# Minibinder variants against an Enterococcus BlaI/MecI/CopY regulator

The target is a BlaI/MecI/CopY family transcriptional regulator from Enterococcus.

Target sequence: MELTKIEYRIMIAFYEQNNLLTKVSFLEKYPEFKGNTVYLTIDRLVDKNYLEVLVDKKKSKQCSYKVKHSFSEFFSLLIGKSAVSNLVNRTIRESCDAEYLDFLSKLVQSSKKKISDD

Starting binder sequence: SREALLAVIALGLAYFGAKRDEMLATRERPGSKKVVKDVKKQFKKLKKLYKRVKNDPNVNIKAAAAEFKKIGFQLAKIKVKFLELEDAEAAANQ

All structures and binding outcomes here are computed predictions, not laboratory measurements.

## Glutamate 84 to tyrosine

What does an aromatic ring do at this position in the binder's third helix?

Result: The variant ranks lower than the starting design, which remains the incumbent. Binder Glu84 forms a salt bridge with target Arg9, whereas the tyrosine variant has no reliable pose. The bulky ring may fit poorly here.

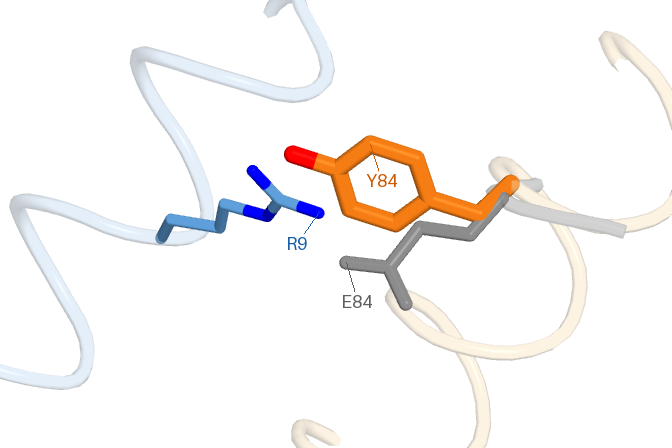
Glutamate 84 to tyrosine on the earlier pose, with the old side chain gray, the new one orange and target Arg9 blue. Dashes in these pictures mark polar contacts in a single prediction; the text goes by what most predictions agree on, which may be fewer bonds.

## Lysine 79 to alanine

How does the binder fare with this third-helix side chain cut to a methyl group?

Result: The mutation is predicted to diminish binding and is dropped. Binder Lys79 pairs with target Glu2 and rests against target Tyr8. Alanine has neither the charge nor the reach, which may be why the model cannot place this variant with confidence.

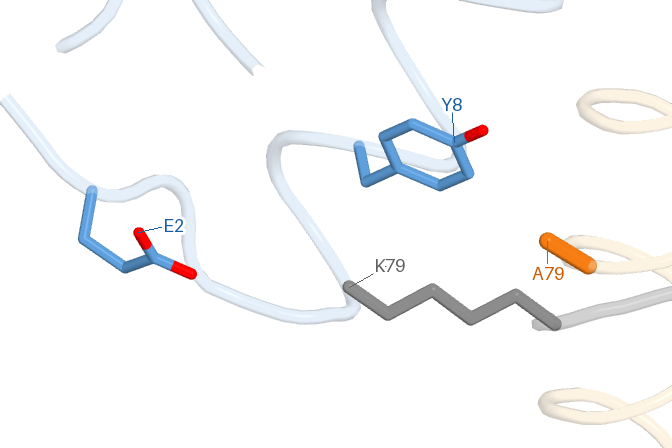
Lysine 79 to alanine, beside target Glu2 and Tyr8.

## Leucine 11 to serine

What happens when a small polar residue replaces this first-helix leucine?

Result: The variant comes out far ahead in the prediction and becomes the incumbent. Binder Leu11 contacts target Ser76, Ile79, Ala83 and Leu107, while serine only grazes Ile79. Elsewhere, binder Leu75 now meets target Phe75, and binder Lys79 lies against target Leu78 and hydrogen-bonds to its backbone.

Binder Val8 and Tyr15 lose target Ser72 and Ser82, respectively, and binder Lys77 loses its salt bridge to target Glu16. Even so, removing leucine's bulk may let the third helix seat better.

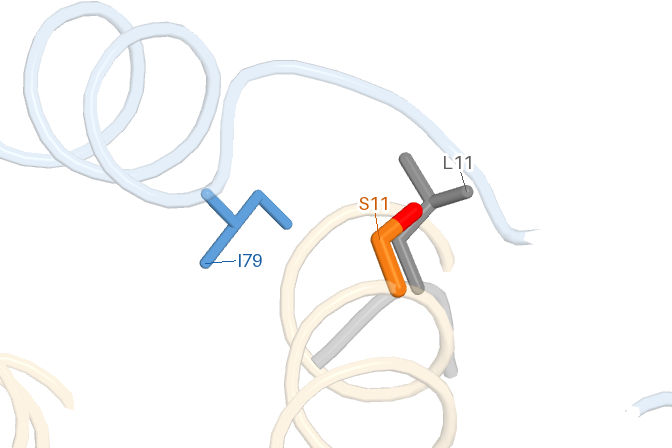
Leucine 11 to serine near target Ile79, with the old binder overlaid on the new pose.

## Serine 11 to phenylalanine and lysine 47 to glutamate

What follows from adding a ring to the first helix and reversing a charge in the second?

Result: This variant ranks far lower, so the incumbent stays. Binder Ser11 skims target Ile79 and binder Lys47 has no persistent target contact; after the mutations, the pose is uncertain. Renewed crowding at position 11 is plausible, though neither mutation is tested alone.

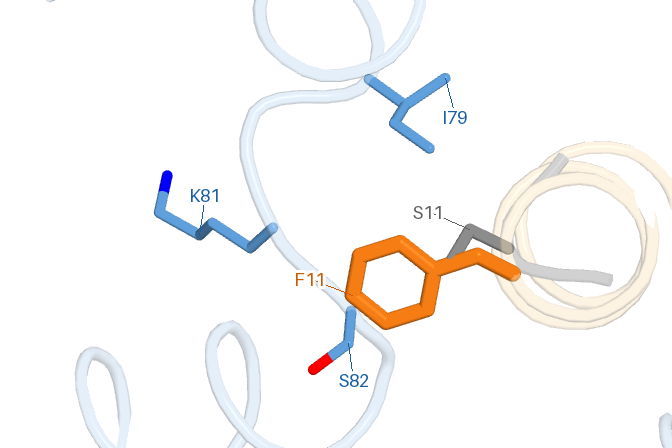
Serine 11 to phenylalanine on the earlier pose, with target Ile79, Lys81 and Ser82.

## Alanine 14 to glycine and leucine 83 to methionine

How do a smaller first-helix residue and a more flexible third-helix side chain work together?

Result: The pair is predicted to boost binding, and both mutations carry forward. Binder Gly14 brushes target Leu87, where alanine has no lasting contact. Binder Met83 meets target Lys5 and Tyr8, as leucine does. Its unbranched chain may adapt better to them, but the gain cannot be assigned to either mutation.

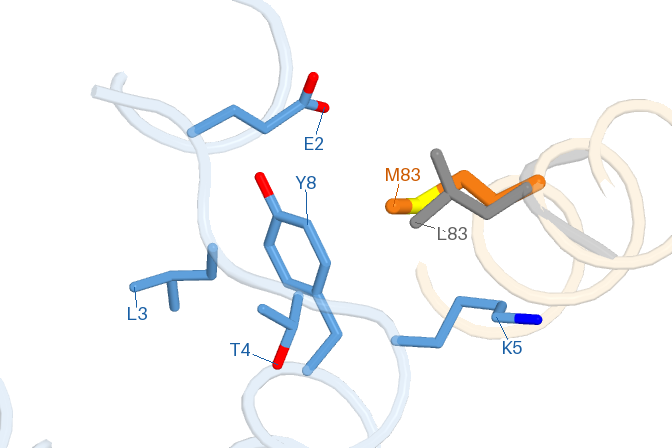
Leucine 83 to methionine, overlaid on the new pose near target Glu2, Lys5 and Tyr8.

## Lysine 79 to leucine

How does a branched hydrophobic residue compare with this third-helix lysine?

Result: By the model, the variant is far less likely to bind, and lysine stays. Binder Lys79 supplies a salt bridge to target Glu2, packing against target Tyr8 and Leu78, and a hydrogen bond to the Leu78 backbone. Leucine's side chain can make neither polar interaction, a likely reason that no convincing pose emerges.

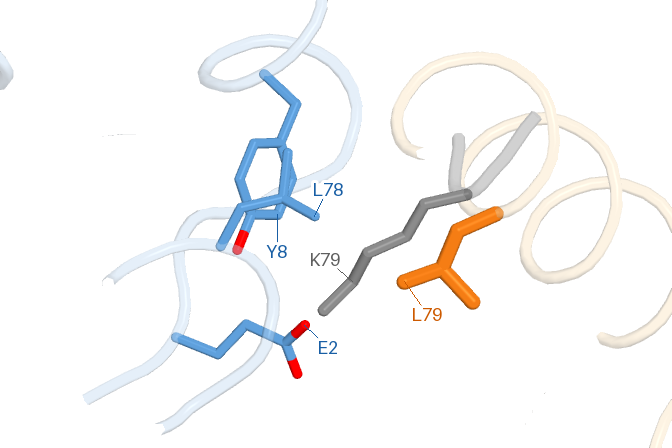
Lysine 79 to leucine on the earlier pose, with target Glu2, Tyr8 and Leu78.

## Phenylalanine 16 to tryptophan

What does enlarging this first-helix ring do?

Result: The variant falls far behind in the prediction and is set aside. Binder Phe16 sits against target Phe75 and Ile79, but with tryptophan the model finds no dependable arrangement. This hydrophobic patch may lack room for a double ring.

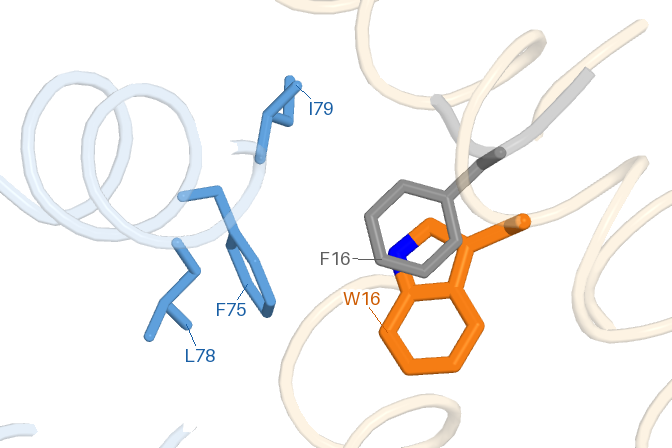
Phenylalanine 16 to tryptophan, beside target Phe75, Leu78 and Ile79.

## Leucine 75 to alanine and methionine 83 to glycine

What is the effect of shrinking two third-helix residues?

Result: Predicted binding drops sharply, and neither mutation is kept. Binder Leu75 covers target Phe75, and binder Met83 lies along target Lys5 and Tyr8. The trimmed variant cannot be placed reliably. Lost packing at either site could be responsible, as could glycine's tendency to loosen a helix.

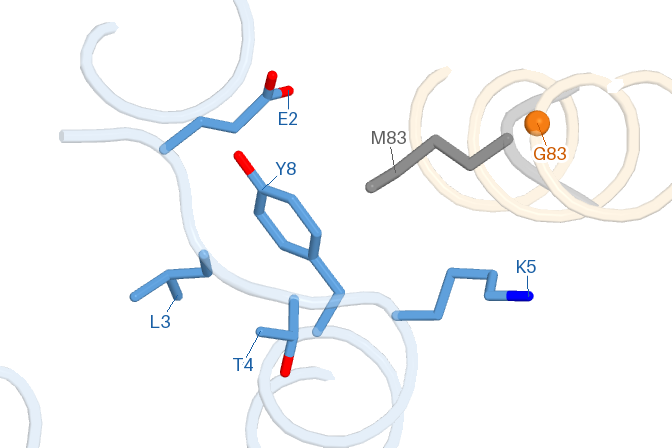
Methionine 83 to glycine on the earlier pose, near target Glu2, Lys5 and Tyr8.

## Glutamate 84 to aspartate

What if this third-helix residue keeps its charge on a shorter chain?

Result: The variant ranks far lower, leaving the incumbent in place. Binder Glu84 reaches target Arg9 to form a salt bridge, while aspartate leaves the pose unresolved. Charge alone seems insufficient; aspartate's shorter reach or weaker preference for helices may be the cost.

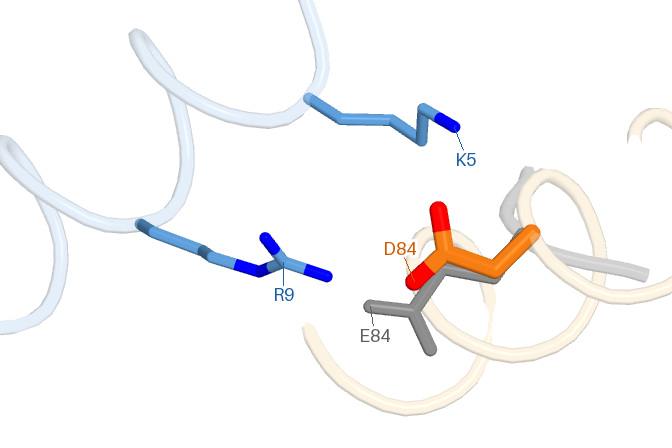
Glutamate 84 to aspartate on the earlier pose, with target Lys5 and Arg9.

## Tyrosine 15 to methionine and phenylalanine 73 to lysine

How do flexible chains fare in place of rings in the binder's first and third helices?

Result: The pair is predicted to diminish binding greatly and is discarded. In the incumbent, binder Tyr15 contacts target Ile79, and binder Phe73 contacts target Ile12, Tyr15, Glu16 and Phe71. The variant has no trustworthy pose. A charge in the largely hydrophobic site around position 73 may be costly, but so may losing the tyrosine.

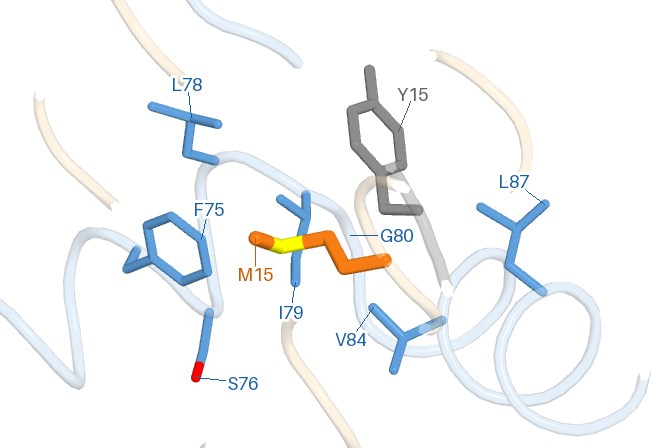
Binder tyrosine 15 to methionine on the earlier pose, near target Phe75, Ile79 and Leu87.

## Phenylalanine 16 to isoleucine and phenylalanine 73 to tryptophan

What happens when the first helix loses a ring and the third takes a larger one?

Result: This variant comes out far behind in the prediction, so both phenylalanines stay. Binder Phe16 rests on target Phe75 and Ile79, and binder Phe73 on target Ile12, Tyr15, Glu16 and Phe71. With the mutations, the placement becomes uncertain. Isoleucine may underfill the first site, or tryptophan may crowd the second.

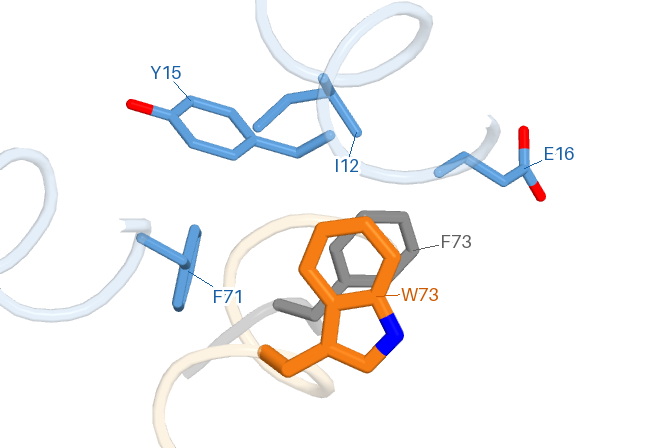
Phenylalanine 73 to tryptophan, among target Ile12, Tyr15, Glu16 and Phe71.

## Phenylalanine 73 to leucine

How does a smaller hydrophobic residue do at this third-helix position?

Result: The variant ranks higher and becomes the incumbent. Binder Leu73 keeps target Ile12, Glu16 and Phe71 but gives up target Tyr15. Binder Lys69 now lies against that tyrosine and hydrogen-bonds to its backbone, while binder Val8 regains target Ser72. Leucine may preserve the hydrophobic contact while letting its neighbours settle closer.

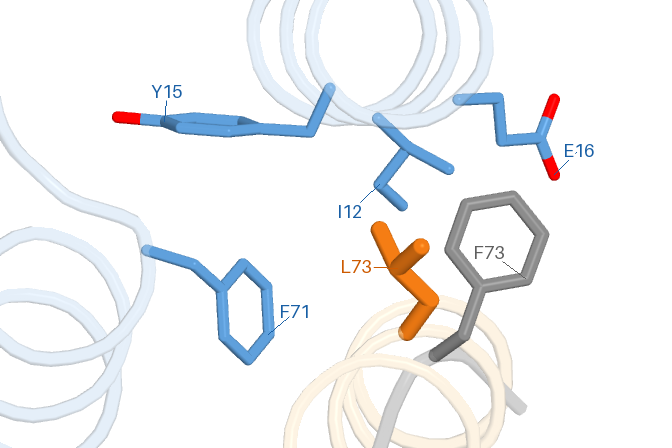
Phenylalanine 73 to leucine, among target Ile12, Tyr15, Glu16 and Phe71.

## Lysine 54 to glutamate and leucine 73 to methionine

What comes of a second-helix charge reversal combined with an unbranched chain in the third helix?

Result: The variant ranks about level, and the incumbent stays. Binder position 54 has no consistent target contact in either form. Binder Met73 keeps leucine's partners and adds target Tyr15, but the pose shifts and binder Tyr15 loses target Ala83. These changes may offset each other.

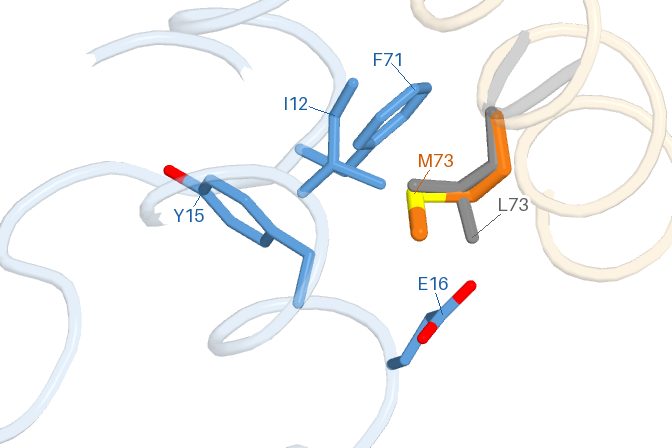
Leucine 73 to methionine, overlaid on the new pose with target Ile12, Tyr15, Glu16 and Phe71.

## Phenylalanine 68 to isoleucine

How does a branched chain compare with this third-helix ring?

Result: The model rates the variant far less likely to bind, so it is dropped. Binder Phe68 spans target Phe71, Ser72 and Phe75, whereas isoleucine only just reaches Phe71. Binder Leu75 also loses target Phe75, although binder Lys79 gains a hydrogen bond to target Tyr8. The broad, flat ring probably anchors this aromatic patch.

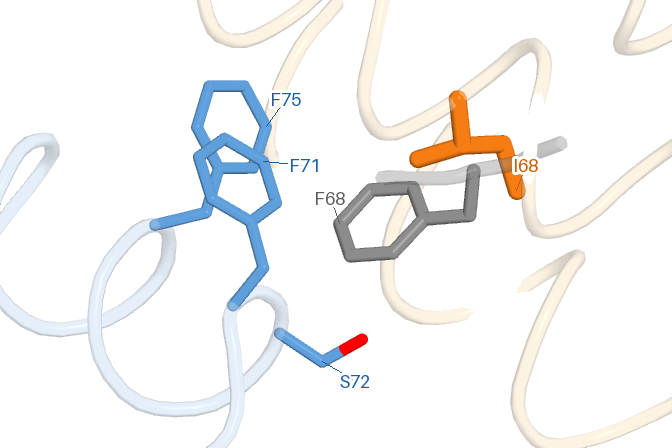
Phenylalanine 68 to isoleucine, beside target Phe71, Ser72 and Phe75.

## Glycine 14 to tryptophan

What happens when the largest residue replaces the smallest in the first helix?

Result: Predicted binding is about unchanged, and glycine stays. Binder Gly14 has only a glancing contact with target Leu87. With tryptophan the pose shifts and the ring finds no stable partner, suggesting that this position contributes little directly.

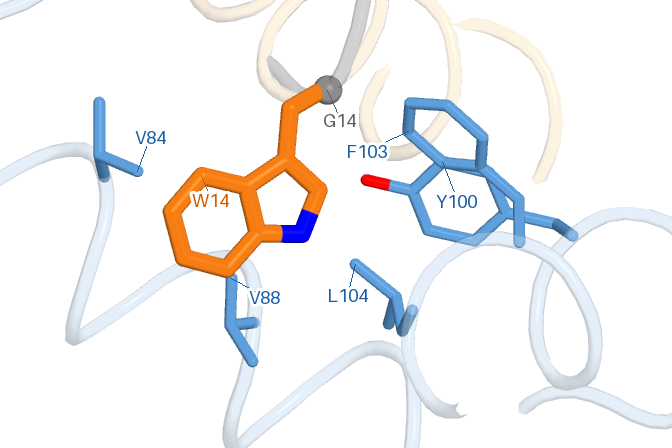
Glycine 14 to tryptophan, overlaid on the new pose near target Val84, Tyr100 and Phe103.

## Glutamate 84 to glutamine

What if this third-helix residue keeps its length but loses its charge?

Result: The variant comes out about even in the prediction and is not adopted. Binder Glu84's salt bridge to target Arg9 gives way to a faint contact between glutamine and target Lys5. Taken with tyrosine and aspartate, this suggests that shape and helix preference matter more here than charge.

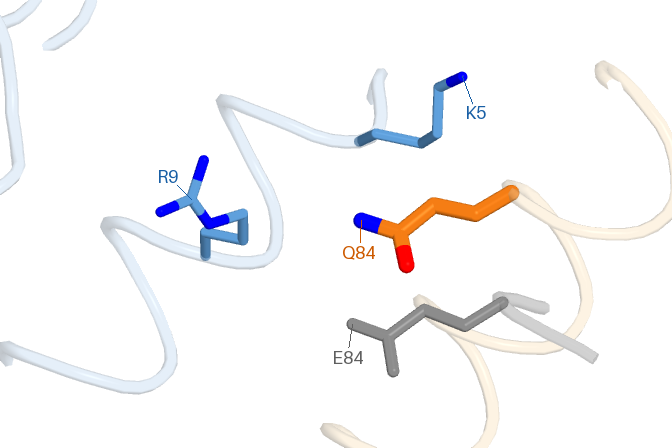
Glutamate 84 to glutamine, beside target Lys5 and Arg9.

## Lysine 47 to asparagine

What does a neutral amide do at this second-helix position?

Result: The variant ranks about the same, so the incumbent remains. Neither side chain makes sustained contact with the target, which probably explains the tolerance. This also hints that position 11 drives the loss in the earlier paired variant, though asparagine does not test a charge reversal.

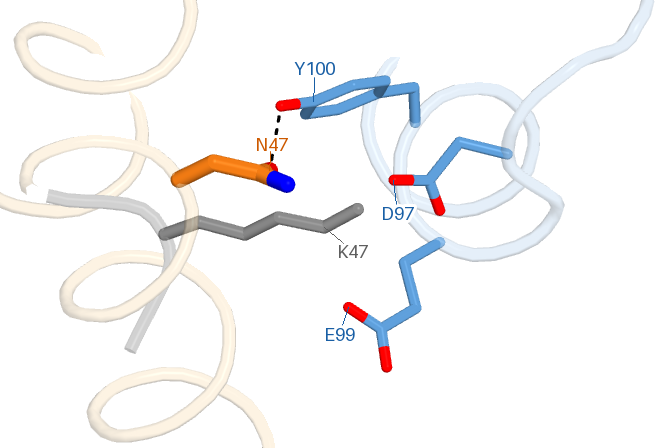
Lysine 47 to asparagine, shown with target Asp97, Glu99 and Tyr100.

## Alanine 10 to valine and glycine 12 to glutamate

How does the first helix respond to extra bulk and a negative charge?

Result: The variant ranks far lower and is not kept. Binder Ala10 grazes target Tyr100, while valine engages target Leu87, Tyr100 and Phe103. Binder Gly12 skims target Phe75 and Ile79, while glutamate presses against Phe75.

Binder Glu84 gains contact with target Lys5, but binder Tyr15, Phe68 and Leu73 lose target Ala83, Phe75 and Glu16, respectively. A carboxylate on a hydrophobic patch may disturb the interface, although valine could also contribute.

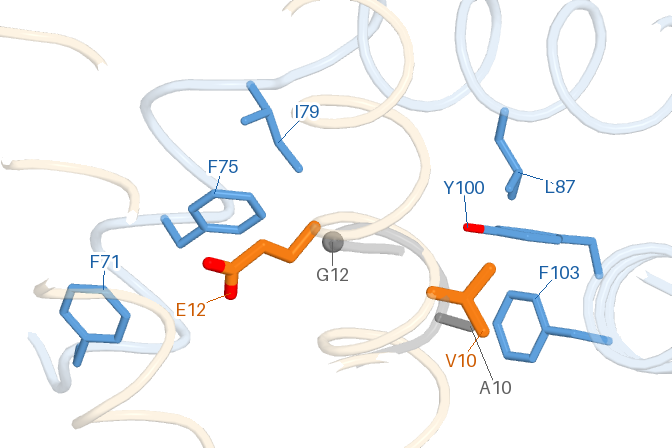
Alanine 10 to valine and glycine 12 to glutamate, with target Phe75, Ile79, Leu87, Tyr100 and Phe103.

## The final design and what the target wants

The best design is the variant that introduces phenylalanine 73 to leucine. It also carries leucine 11 to serine, alanine 14 to glycine and leucine 83 to methionine, and ranks far above the start, with a confidently predicted interface.

Final binder sequence: SREALLAVIASGLGYFGAKRDEMLATRERPGSKKVVKDVKKQFKKLKKLYKRVKNDPNVNIKAAAAEFKKIGLQLAKIKVKFMELEDAEAAANQ

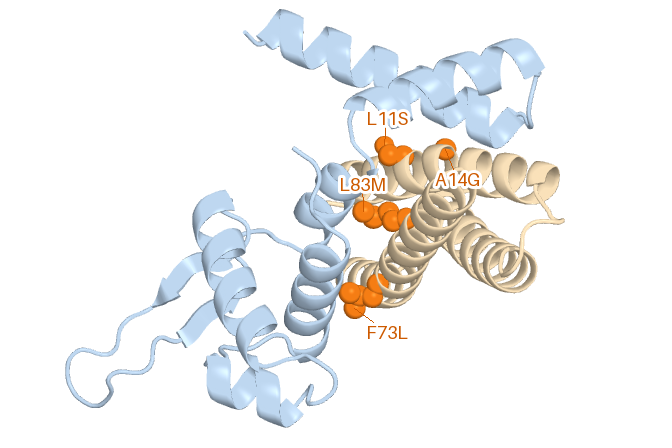
The final complex, with the target pale blue, the binder pale orange and side chains that differ from the start as orange spheres.

The predictions favor a hydrophobic centre built around target Phe71 and Phe75. Binder Phe16 and Phe68 supply single aromatic rings, supported by binder Val8 and Leu75, while binder Tyr15 covers target Ile79 and Ala83. Against target Ile12, binder position 73 does best with a medium hydrophobic chain such as leucine, and methionine appears tolerated.

Further along the third helix, they favor lysine at 79, which combines packing with polar bonds to target Glu2 and Leu78. Methionine suits position 83 against target Lys5 and Tyr8, and either glutamate or glutamine suits 84. Binder Lys77 and Asp87 form salt bridges to target Glu16 and Lys5, though no variant tests them.

The predictions also favor a small residue at binder position 11. They argue against tryptophan at 16, isoleucine at 68, nonpolar replacements at 79, and aspartate or tyrosine at 84. Less certainly, because the evidence comes from paired mutations, they discourage charge at 12 or 73 and trimming 75 and 83.